Design review: a 63-residue minibinder against dTDP-4-dehydrorhamnose 3,5-epimerase

The target is dTDP-4-dehydrorhamnose 3,5-epimerase, a bacterial enzyme of the pathway that makes dTDP-L-rhamnose, a sugar donor for the cell surface. The structures and binding outcomes below are all computed; none has been measured.

Target sequence: MNFVATPIPGAFLVETTAHVDARGSFSRSFCEAEFSSHGLAARFEQHSISSNREAGTVRGMHFSRPPAAETKLVRCISGAIHDVIVDLRRASPTYLQTFSVELSSTNQTALLIPVGCAHGFQTLVDDSAVLYLITPSFNPAVADGVRYDDSPWRIVWPLPVTSIAEKDLRWTDWSRRSPIDFAVGGAAQ

Starting design: MDGMTDLELLFEFVRQRLPDRSDEEVEAHARRLLASIEAAKGKYVIEYNRRTGRVSPHPRRRR

Co-folded model of the target and the binder:
Amino acid sequence: MNFVATPIPGAFLVETTAHVDARGSFSRSFCEAEFSSHGLAARFEQHSISSNREAGTVRGMHFSRPPAAETKLVRCISGAIHDVIVDLRRASPTYLQTFSVELSSTNQTALLIPVGCAHGFQTLVDDSAVLYLITPSFNPAVADGVRYDDSPWRIVWPLPVTSIAEKDLRWTDWSRRSPIDFAVGGAAQ
Amino acid sequence: MDGMTDLELLFEFVRQRLPDRSDEEVEAHARRLLASIEAAKGKYVIEYNRRTGRVSPHPRRRR
């Protein structure tokens, strides 16, 4: 598999190699040894599937606070999504910058998201499914978010929002929050 | 592609992302997307990229 650096330090596109024959294809979606050899997180304690009925569904923007801040590996396993991260690391050269990419079952590309980046997506077609691998395990006491339409990042969402959870509409404006100190930074690798 | 309707563009958008679905399924899906875009009352446009062949909706730009 190929690890492609994004403009956001510590965030990587993970591209798979498909082995194709008459039955279809086989691709390795995660390999501990390959992630370790690139100095990346090599263990993900929880694997979860998000199923989304409608195109235009937004989930995000989510992150977790220190000390149990999460690293995530995100892949679209059915349909397609517009995937977005916002760099909330105040010491980062890309603080408040975004990176967007289309993830799909067709391209099978994953995004590795370091500690301190908020993550969200919009589904592009009906019945899109997203596979998350996270480490450490989800801790609701430190779960946090920022709003998908907040002005510091001005994310361009491809479709009208058709479905979004109420909590994702109510995140406090970033301008009214103190920046969060992600002391280890995760992304300084 | 210059003469394509929004429905025809959305058909291509869905086909590009769900290549194995039948034409009937793709058309039904494209009609649902069209309804969503029309409900947004001109805030979205559907772009065809001639260089890549990709169809992408996005918000209408200001300025």

The starting design pairs two helices with two short strands. On the target it meets three kinds of surface: an apolar patch around A55, A80, L124 and V125; acidic residues E102, D126 and D127; and a proline-rich loop from V156 to P160. Binder helix 1 places F13 on L124 and R17 beside E102, with L18 just after it on V125. Helix 2 brings H29 and R32 to D126 and I37 to P160. In the strands, Y44 lies across P158, L159 and P160, R54 forms a second salt bridge with E102, P57 and P59 rest on the loop, and the backbone of H58 pairs with that of P158. Each round below changes the template, meaning the best design so far.

Round 1. The change is H29->N, near the start of binder helix 2. H29 packs against the target's V125 and D126, and its side chain hydrogen-bonds to the backbone of D126. The result is a predicted gain, and N29 joins the template. N29 keeps the bond to the D126 backbone and adds one to the D126 side chain, while giving up V125. A likely reason is that a small, polar amide suits an acidic residue with exposed backbone. Y44 loses its hydrogen bond to the backbone of L159, evidently without great cost.

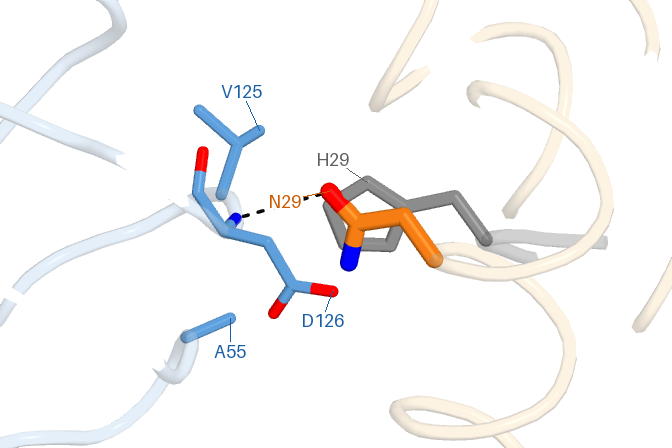
H29->N in close-up, old side chain gray and new one orange, with target residues A55, V125 and D126 in blue. Here and below, any dashes link polar atoms that lie close in one sampled model; the text follows the consensus of the predictions, so the two can differ.

Round 2. Two changes come together, I37->F/P57->A. I37, on helix 2, packs on the target's P160; P57, on strand 2, packs on L159. The pair comes out ahead in the prediction, so F37 and A57 are both carried forward. F37 now reaches L159 as well as P160, and A40 settles on P160, while A57 has only slight contact with the loop. The broader aromatic side chain probably covers more of this apolar surface, but the two changes are not tested apart, so neither can claim the gain.

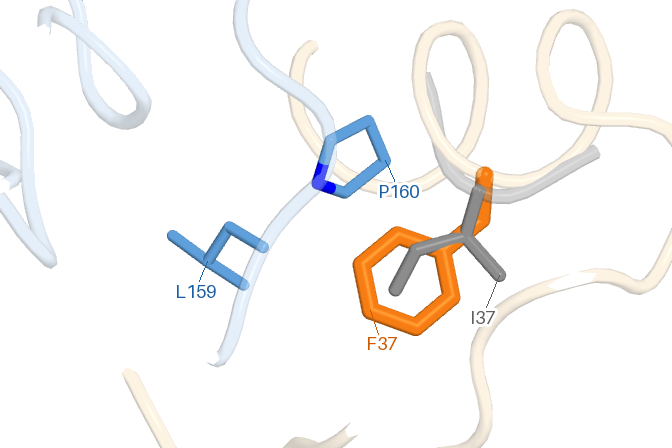
I37->F in close-up, beside target residues L159 and P160.

Round 3. The changes are R17->I/A57->V. R17, on helix 1, packs on A80, L124 and V125 of the target and forms a salt bridge with E102; A57 only grazes P158 and L159. The outcome is a large predicted loss, and the template stands. I17 still packs on A80 and V125, and V57 makes fuller contact with P158 and L159, but the salt bridge from position 17 is gone, as is the backbone pairing between H58 and P158. Losing a positive charge opposite E102 is a plausible cause, though V57 could share the blame.

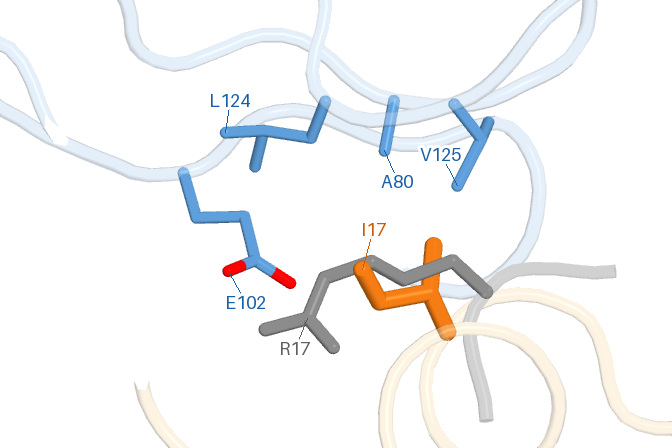
R17->I in close-up, with target residues A80, E102, L124 and V125.

Round 4. The changes are N29->F/L33->M, both on helix 2. N29 hydrogen-bonds to the side chain and backbone of the target's D126, and L33 packs on A55 and L159. Predicted binding is much weaker, and the template is kept. The model no longer finds a placement it can trust, so there are no new contacts to interpret. Phenylalanine cannot replace the side-chain hydrogen bonds of N29, which may matter here, but the effect of L33->M is not separated from it.

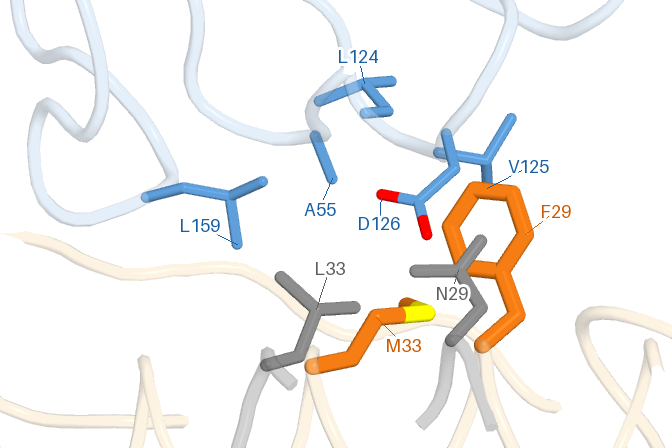
N29->F and L33->M laid onto the earlier design's pose, with target residues A55, L124, V125, D126 and L159.

Round 5. The changes are F13->H/F37->E. F13, on helix 1, packs on the target's L124, and F37, on helix 2, packs on L159 and P160. The pair is predicted to be strongly harmful and is dropped. H13 stays on L124 and hydrogen-bonds to its backbone, whereas E37 retains only a faint contact with P160. Y44 also comes away from P158 and L159, and H58 loses its backbone pairing with P158. A charged side chain is probably a poor match for the apolar loop, although the share due to H13 is unknown.

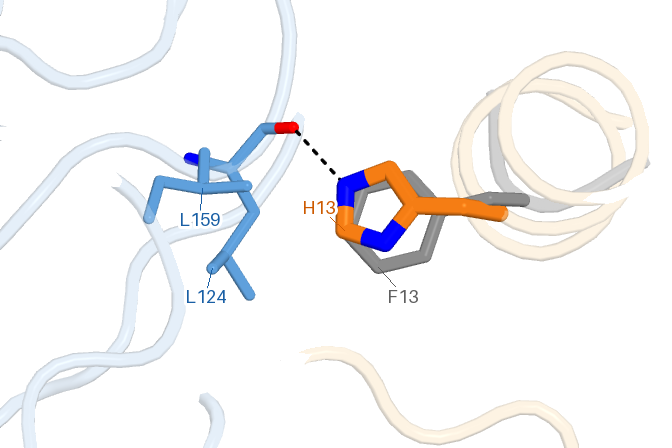
F13->H in close-up, with target residues L124 and L159.

Round 6. The changes are V14->L/R21->Y. V14, on helix 1, packs on the target's V125; R21, in the loop after that helix, has only light contact with S78 and D127. Predicted binding is sharply reduced, and the template does not move. L14 and Y21 both touch the target only lightly, F13 lets go of L124, and R17 gives up A80 and L124 while packing on E102. The larger side chains may disturb how helix 1 sits, but the contacts do not show which of them is responsible.

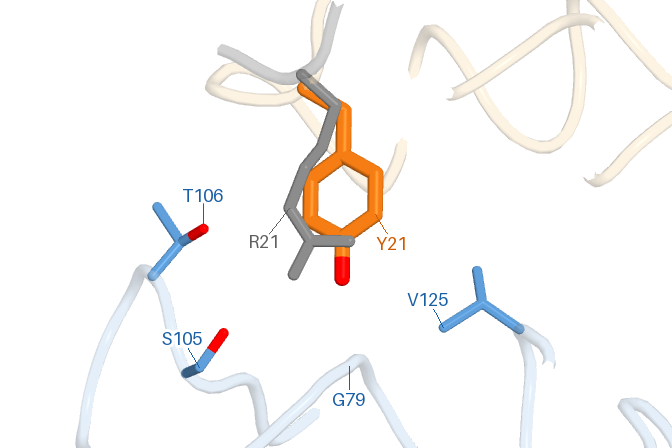
R21->Y in close-up, the old binder laid onto the new pose, with target residues G79, S105, T106 and V125.

Round 7. The single change is Y44->I, on strand 1. Y44 packs across three residues of the target's loop: P158, L159 and P160. The change comes out behind in the prediction, a plain loss, and Y44 stays. I44 holds on to P160 alone. Isoleucine is apolar but has no aromatic ring, so it probably covers too little of the loop.

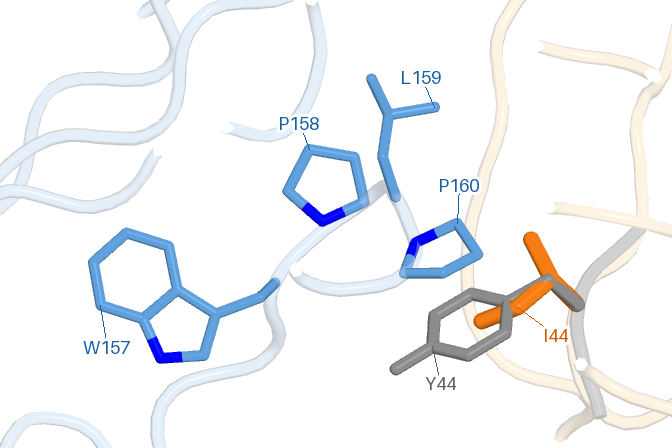
Y44->I in close-up, with target residues W157, P158, L159 and P160.

Round 8. The same position is changed again, now Y44->F, which removes only the hydroxyl group from the side chain resting on P158, L159 and P160. Predicted binding is unchanged, and the template keeps its tyrosine. F44 packs on the same three target residues. Taken with the previous round, this suggests that the aromatic ring matters at position 44 and the hydroxyl does not.

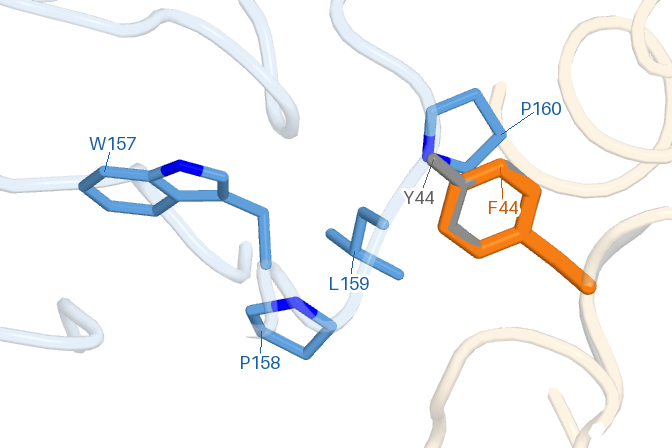
Y44->F in close-up, with target residues W157, P158, L159 and P160.

Round 9. The change is L18->H, in the loop that follows helix 1, where L18 packs on the target's V125. This is predicted to be harmless, neither helping nor hurting, and the template stays as it is. H18 packs on G79 and V125 and its side chain hydrogen-bonds to the backbone of D126; F13 adds V125, and R21 forms a salt bridge with D127. Those extra contacts bring no predicted advantage, and the contacts alone do not explain why.

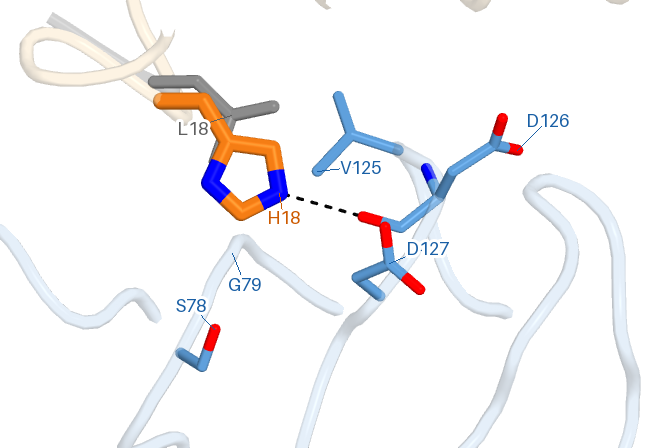
L18->H in close-up, with target residues S78, G79, V125, D126 and D127.

Round 10. The changes are R17->E/R32->I. R17 packs on A80, L124 and V125 and pairs with the target's E102, while R32, on helix 2, forms a salt bridge with D126. A large predicted loss follows, and both arginines remain. The binder moves to a different pose, in which E17 pairs with the target's R65 and packs on A141, and I32 only brushes S137 and N139. In the original pose E17 would bring negative charge towards E102 and I32 would leave D126 unpaired, which may be why that pose is abandoned; the two effects cannot be divided.

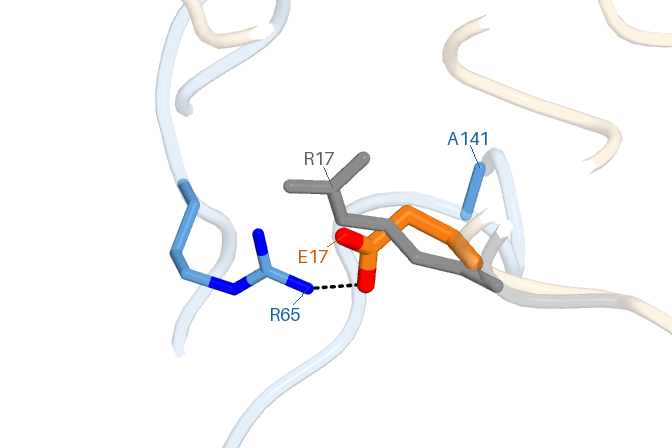
R17->E in close-up, the old binder laid onto the new pose, with target residues R65 and A141.

Round 11. The changes are L18->M/N29->T. L18 packs on the target's V125, and N29 hydrogen-bonds to both the side chain and the backbone of D126. Predicted binding is weaker, by a plain margin, and the template holds. M18 still packs on V125; T29 keeps the bond to the D126 side chain but not the one to its backbone. That missing bond may contribute, but the pairing leaves the cause open.

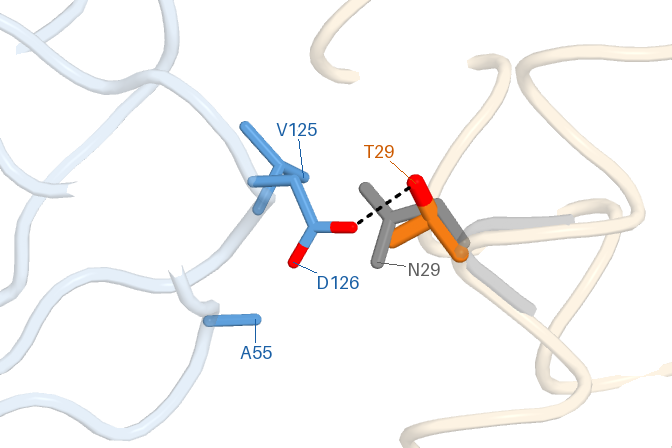
N29->T in close-up, with target residues A55, V125 and D126.

Round 12. Position 18 is changed alone, L18->F, replacing the leucine that packs on the target's V125. The change is predicted to be very harmful, and L18 is retained. No dependable placement on the target emerges, so its new contacts are unknown. Since the difference is mainly a bulkier, aromatic side chain, lack of room is a reasonable guess.

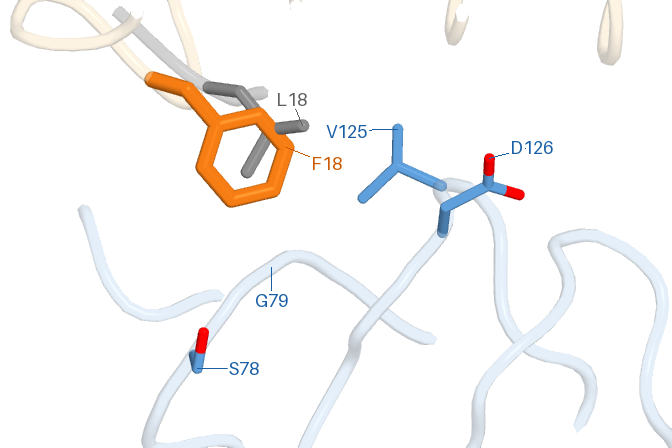
L18->F laid onto the earlier design's pose, with target residues S78, G79, V125 and D126.

Round 13. The changes are F37->Y/A40->L, both on helix 2. F37 packs on the target's L159 and P160, and A40 packs on P160. Predicted binding falls heavily, and neither change is kept. Again the model gives no pose worth reading in detail. The added hydroxyl at 37 and the added bulk at 40 are both possible causes, and this round cannot choose between them.

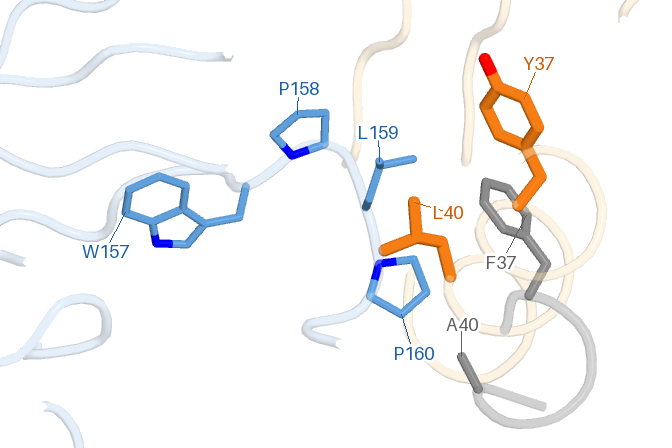
F37->Y and A40->L laid onto the earlier design's pose, with target residues W157, P158, L159 and P160.

Round 14. The change is N29->Q, which lengthens the side chain that hydrogen-bonds to the side chain and backbone of the target's D126. Predicted binding holds level, and the template keeps N29. Q29 still bonds to the D126 backbone and packs on D126, but loses the bond to its side chain; E25 of the binder also comes near D127, an unfavorable pairing of like charges. The amide is shared by both residues, which probably explains why the longer one is tolerated.

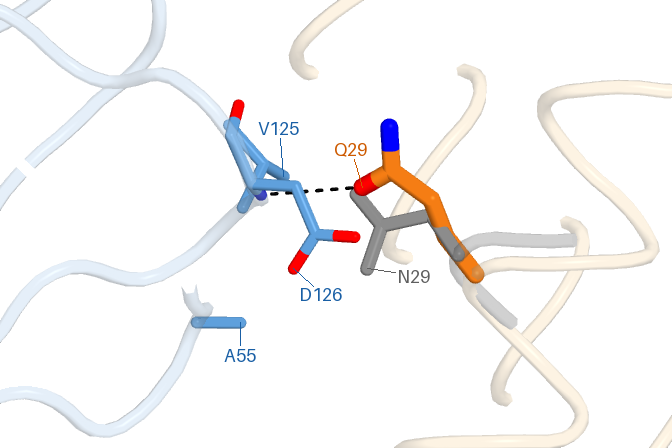
N29->Q in close-up, with target residues A55, V125 and D126.

Round 15. The change is A40->I, on the part of helix 2 that packs against the target's P160. It brings a large predicted loss, and A40 stays. I40 still packs on P160, but the backbone pairing between H58 and P158 disappears. The added bulk probably pushes the helix and loop out of their best fit, since position 40 itself loses no contact.

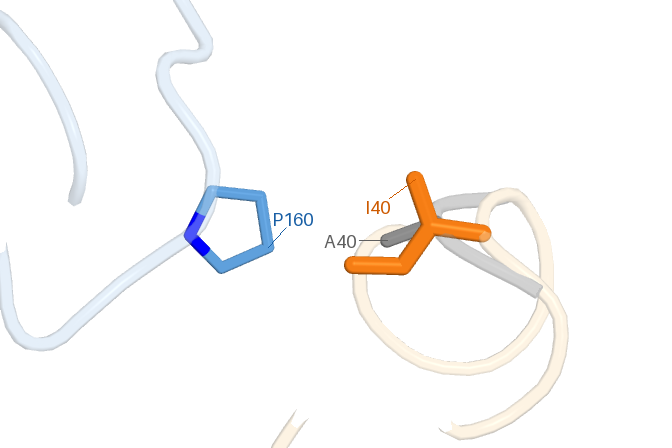
A40->I in close-up, with target residue P160.

Round 16. The changes are L33->K/F37->L, both on helix 2. L33 packs on the target's A55 and L159, and F37 packs on L159 and P160. The pair falls far behind the template in the prediction and goes no further. With no reliable pose, the new contacts cannot be described. Lysine puts a charge where leucine meets apolar residues, a likely problem, but the loss of the aromatic ring at 37 may also count.

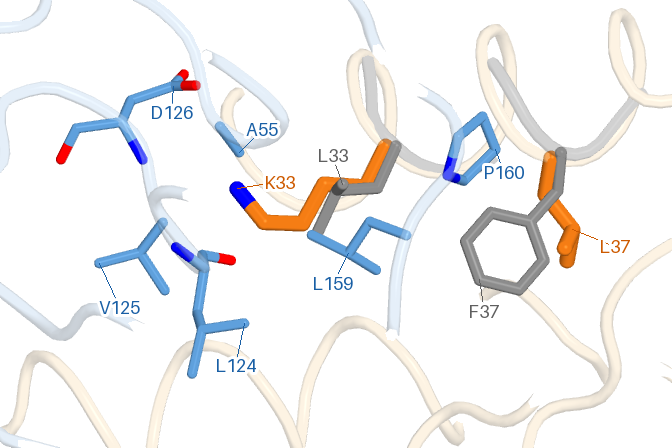
L33->K and F37->L laid onto the earlier design's pose, with target residues A55, L124, V125, D126, L159 and P160.

Round 17. The changes are L18->V/N29->S. L18 packs on the target's V125, and N29 hydrogen-bonds to the side chain and backbone of D126. Predicted binding stays about the same, and the template is left alone. V18 makes only slight contact with G79 and V125, and S29 bonds to the D126 side chain but not its backbone. Meanwhile the side chain of R21 gains hydrogen bonds to the backbones of D126 and D127, which may offset what is lost.

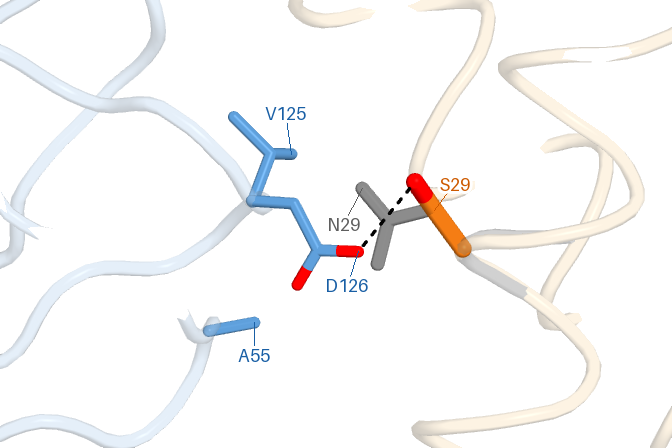
N29->S in close-up, with target residues A55, V125 and D126.

Round 18. The changes are N29->Q/S36->M, both on helix 2. N29 bonds to the target's D126 as before, and S36 lies only lightly against P160 and T162. The prediction shows no real difference, so the template is unchanged. Q29 keeps its bond to the D126 backbone, and M36 packs on P160 and T162, but L33 leaves A55 and A40 leaves P160. N29->Q is also neutral alone, so M36 appears to add nothing; its new contacts may simply replace the lost ones.

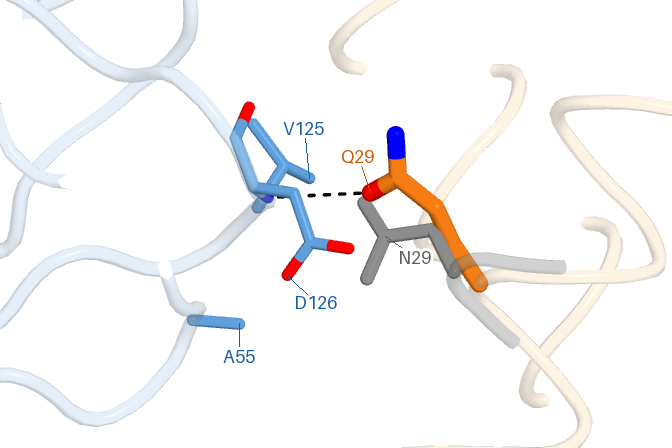
N29->Q in close-up, with target residues A55, V125 and D126.

The best design is therefore the template set in round 2, which differs from the start by H29->N, I37->F and P57->A and is predicted to bind better than it.

Final design: MDGMTDLELLFEFVRQRLPDRSDEEVEANARRLLASFEAAKGKYVIEYNRRTGRVSAHPRRRR

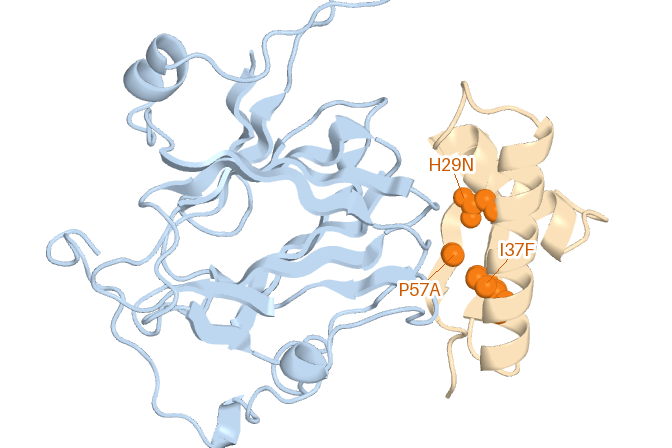
The whole final complex, target pale blue and binder pale orange, with the side chains that differ from the start as orange spheres.

What this target wants, as far as the predictions go, is a binder that covers the proline-rich loop, answers the acidic residues and fits closely between them. On the loop, position 44 favors an aromatic ring: tyrosine and phenylalanine are equivalent, and isoleucine is weaker. Position 37 seems to favor phenylalanine over P160 and L159, but every change there came with a partner, so that preference is less certain. Position 40 calls for a small residue, because isoleucine alone is costly even while touching P160. The backbone pairing of H58 with P158 also deserves protection: it is missing in three of the heavily losing designs, though that does not prove it is the cause.

Against the acidic residues, the predictions favor keeping R17 near E102 and R32 near D126, with the caveat that neither was changed alone. Position 29 wants a compact polar side chain that can hydrogen-bond to D126. Asparagine is predicted to beat histidine, glutamine matches asparagine, and serine looks acceptable beside L18->V; threonine and phenylalanine appear only in losing pairs.

On the apolar patch, position 18 accepts leucine or histidine, and apparently valine, but not phenylalanine. F13, V14 and L33 are best left as they are until their changes are tested singly. The broader caution is to avoid added bulk at positions 18 and 40, and to be wary of placing charge against the apolar loop or removing it opposite the acids. Extra contacts alone are a poor guide, since several designs gain them without any predicted benefit.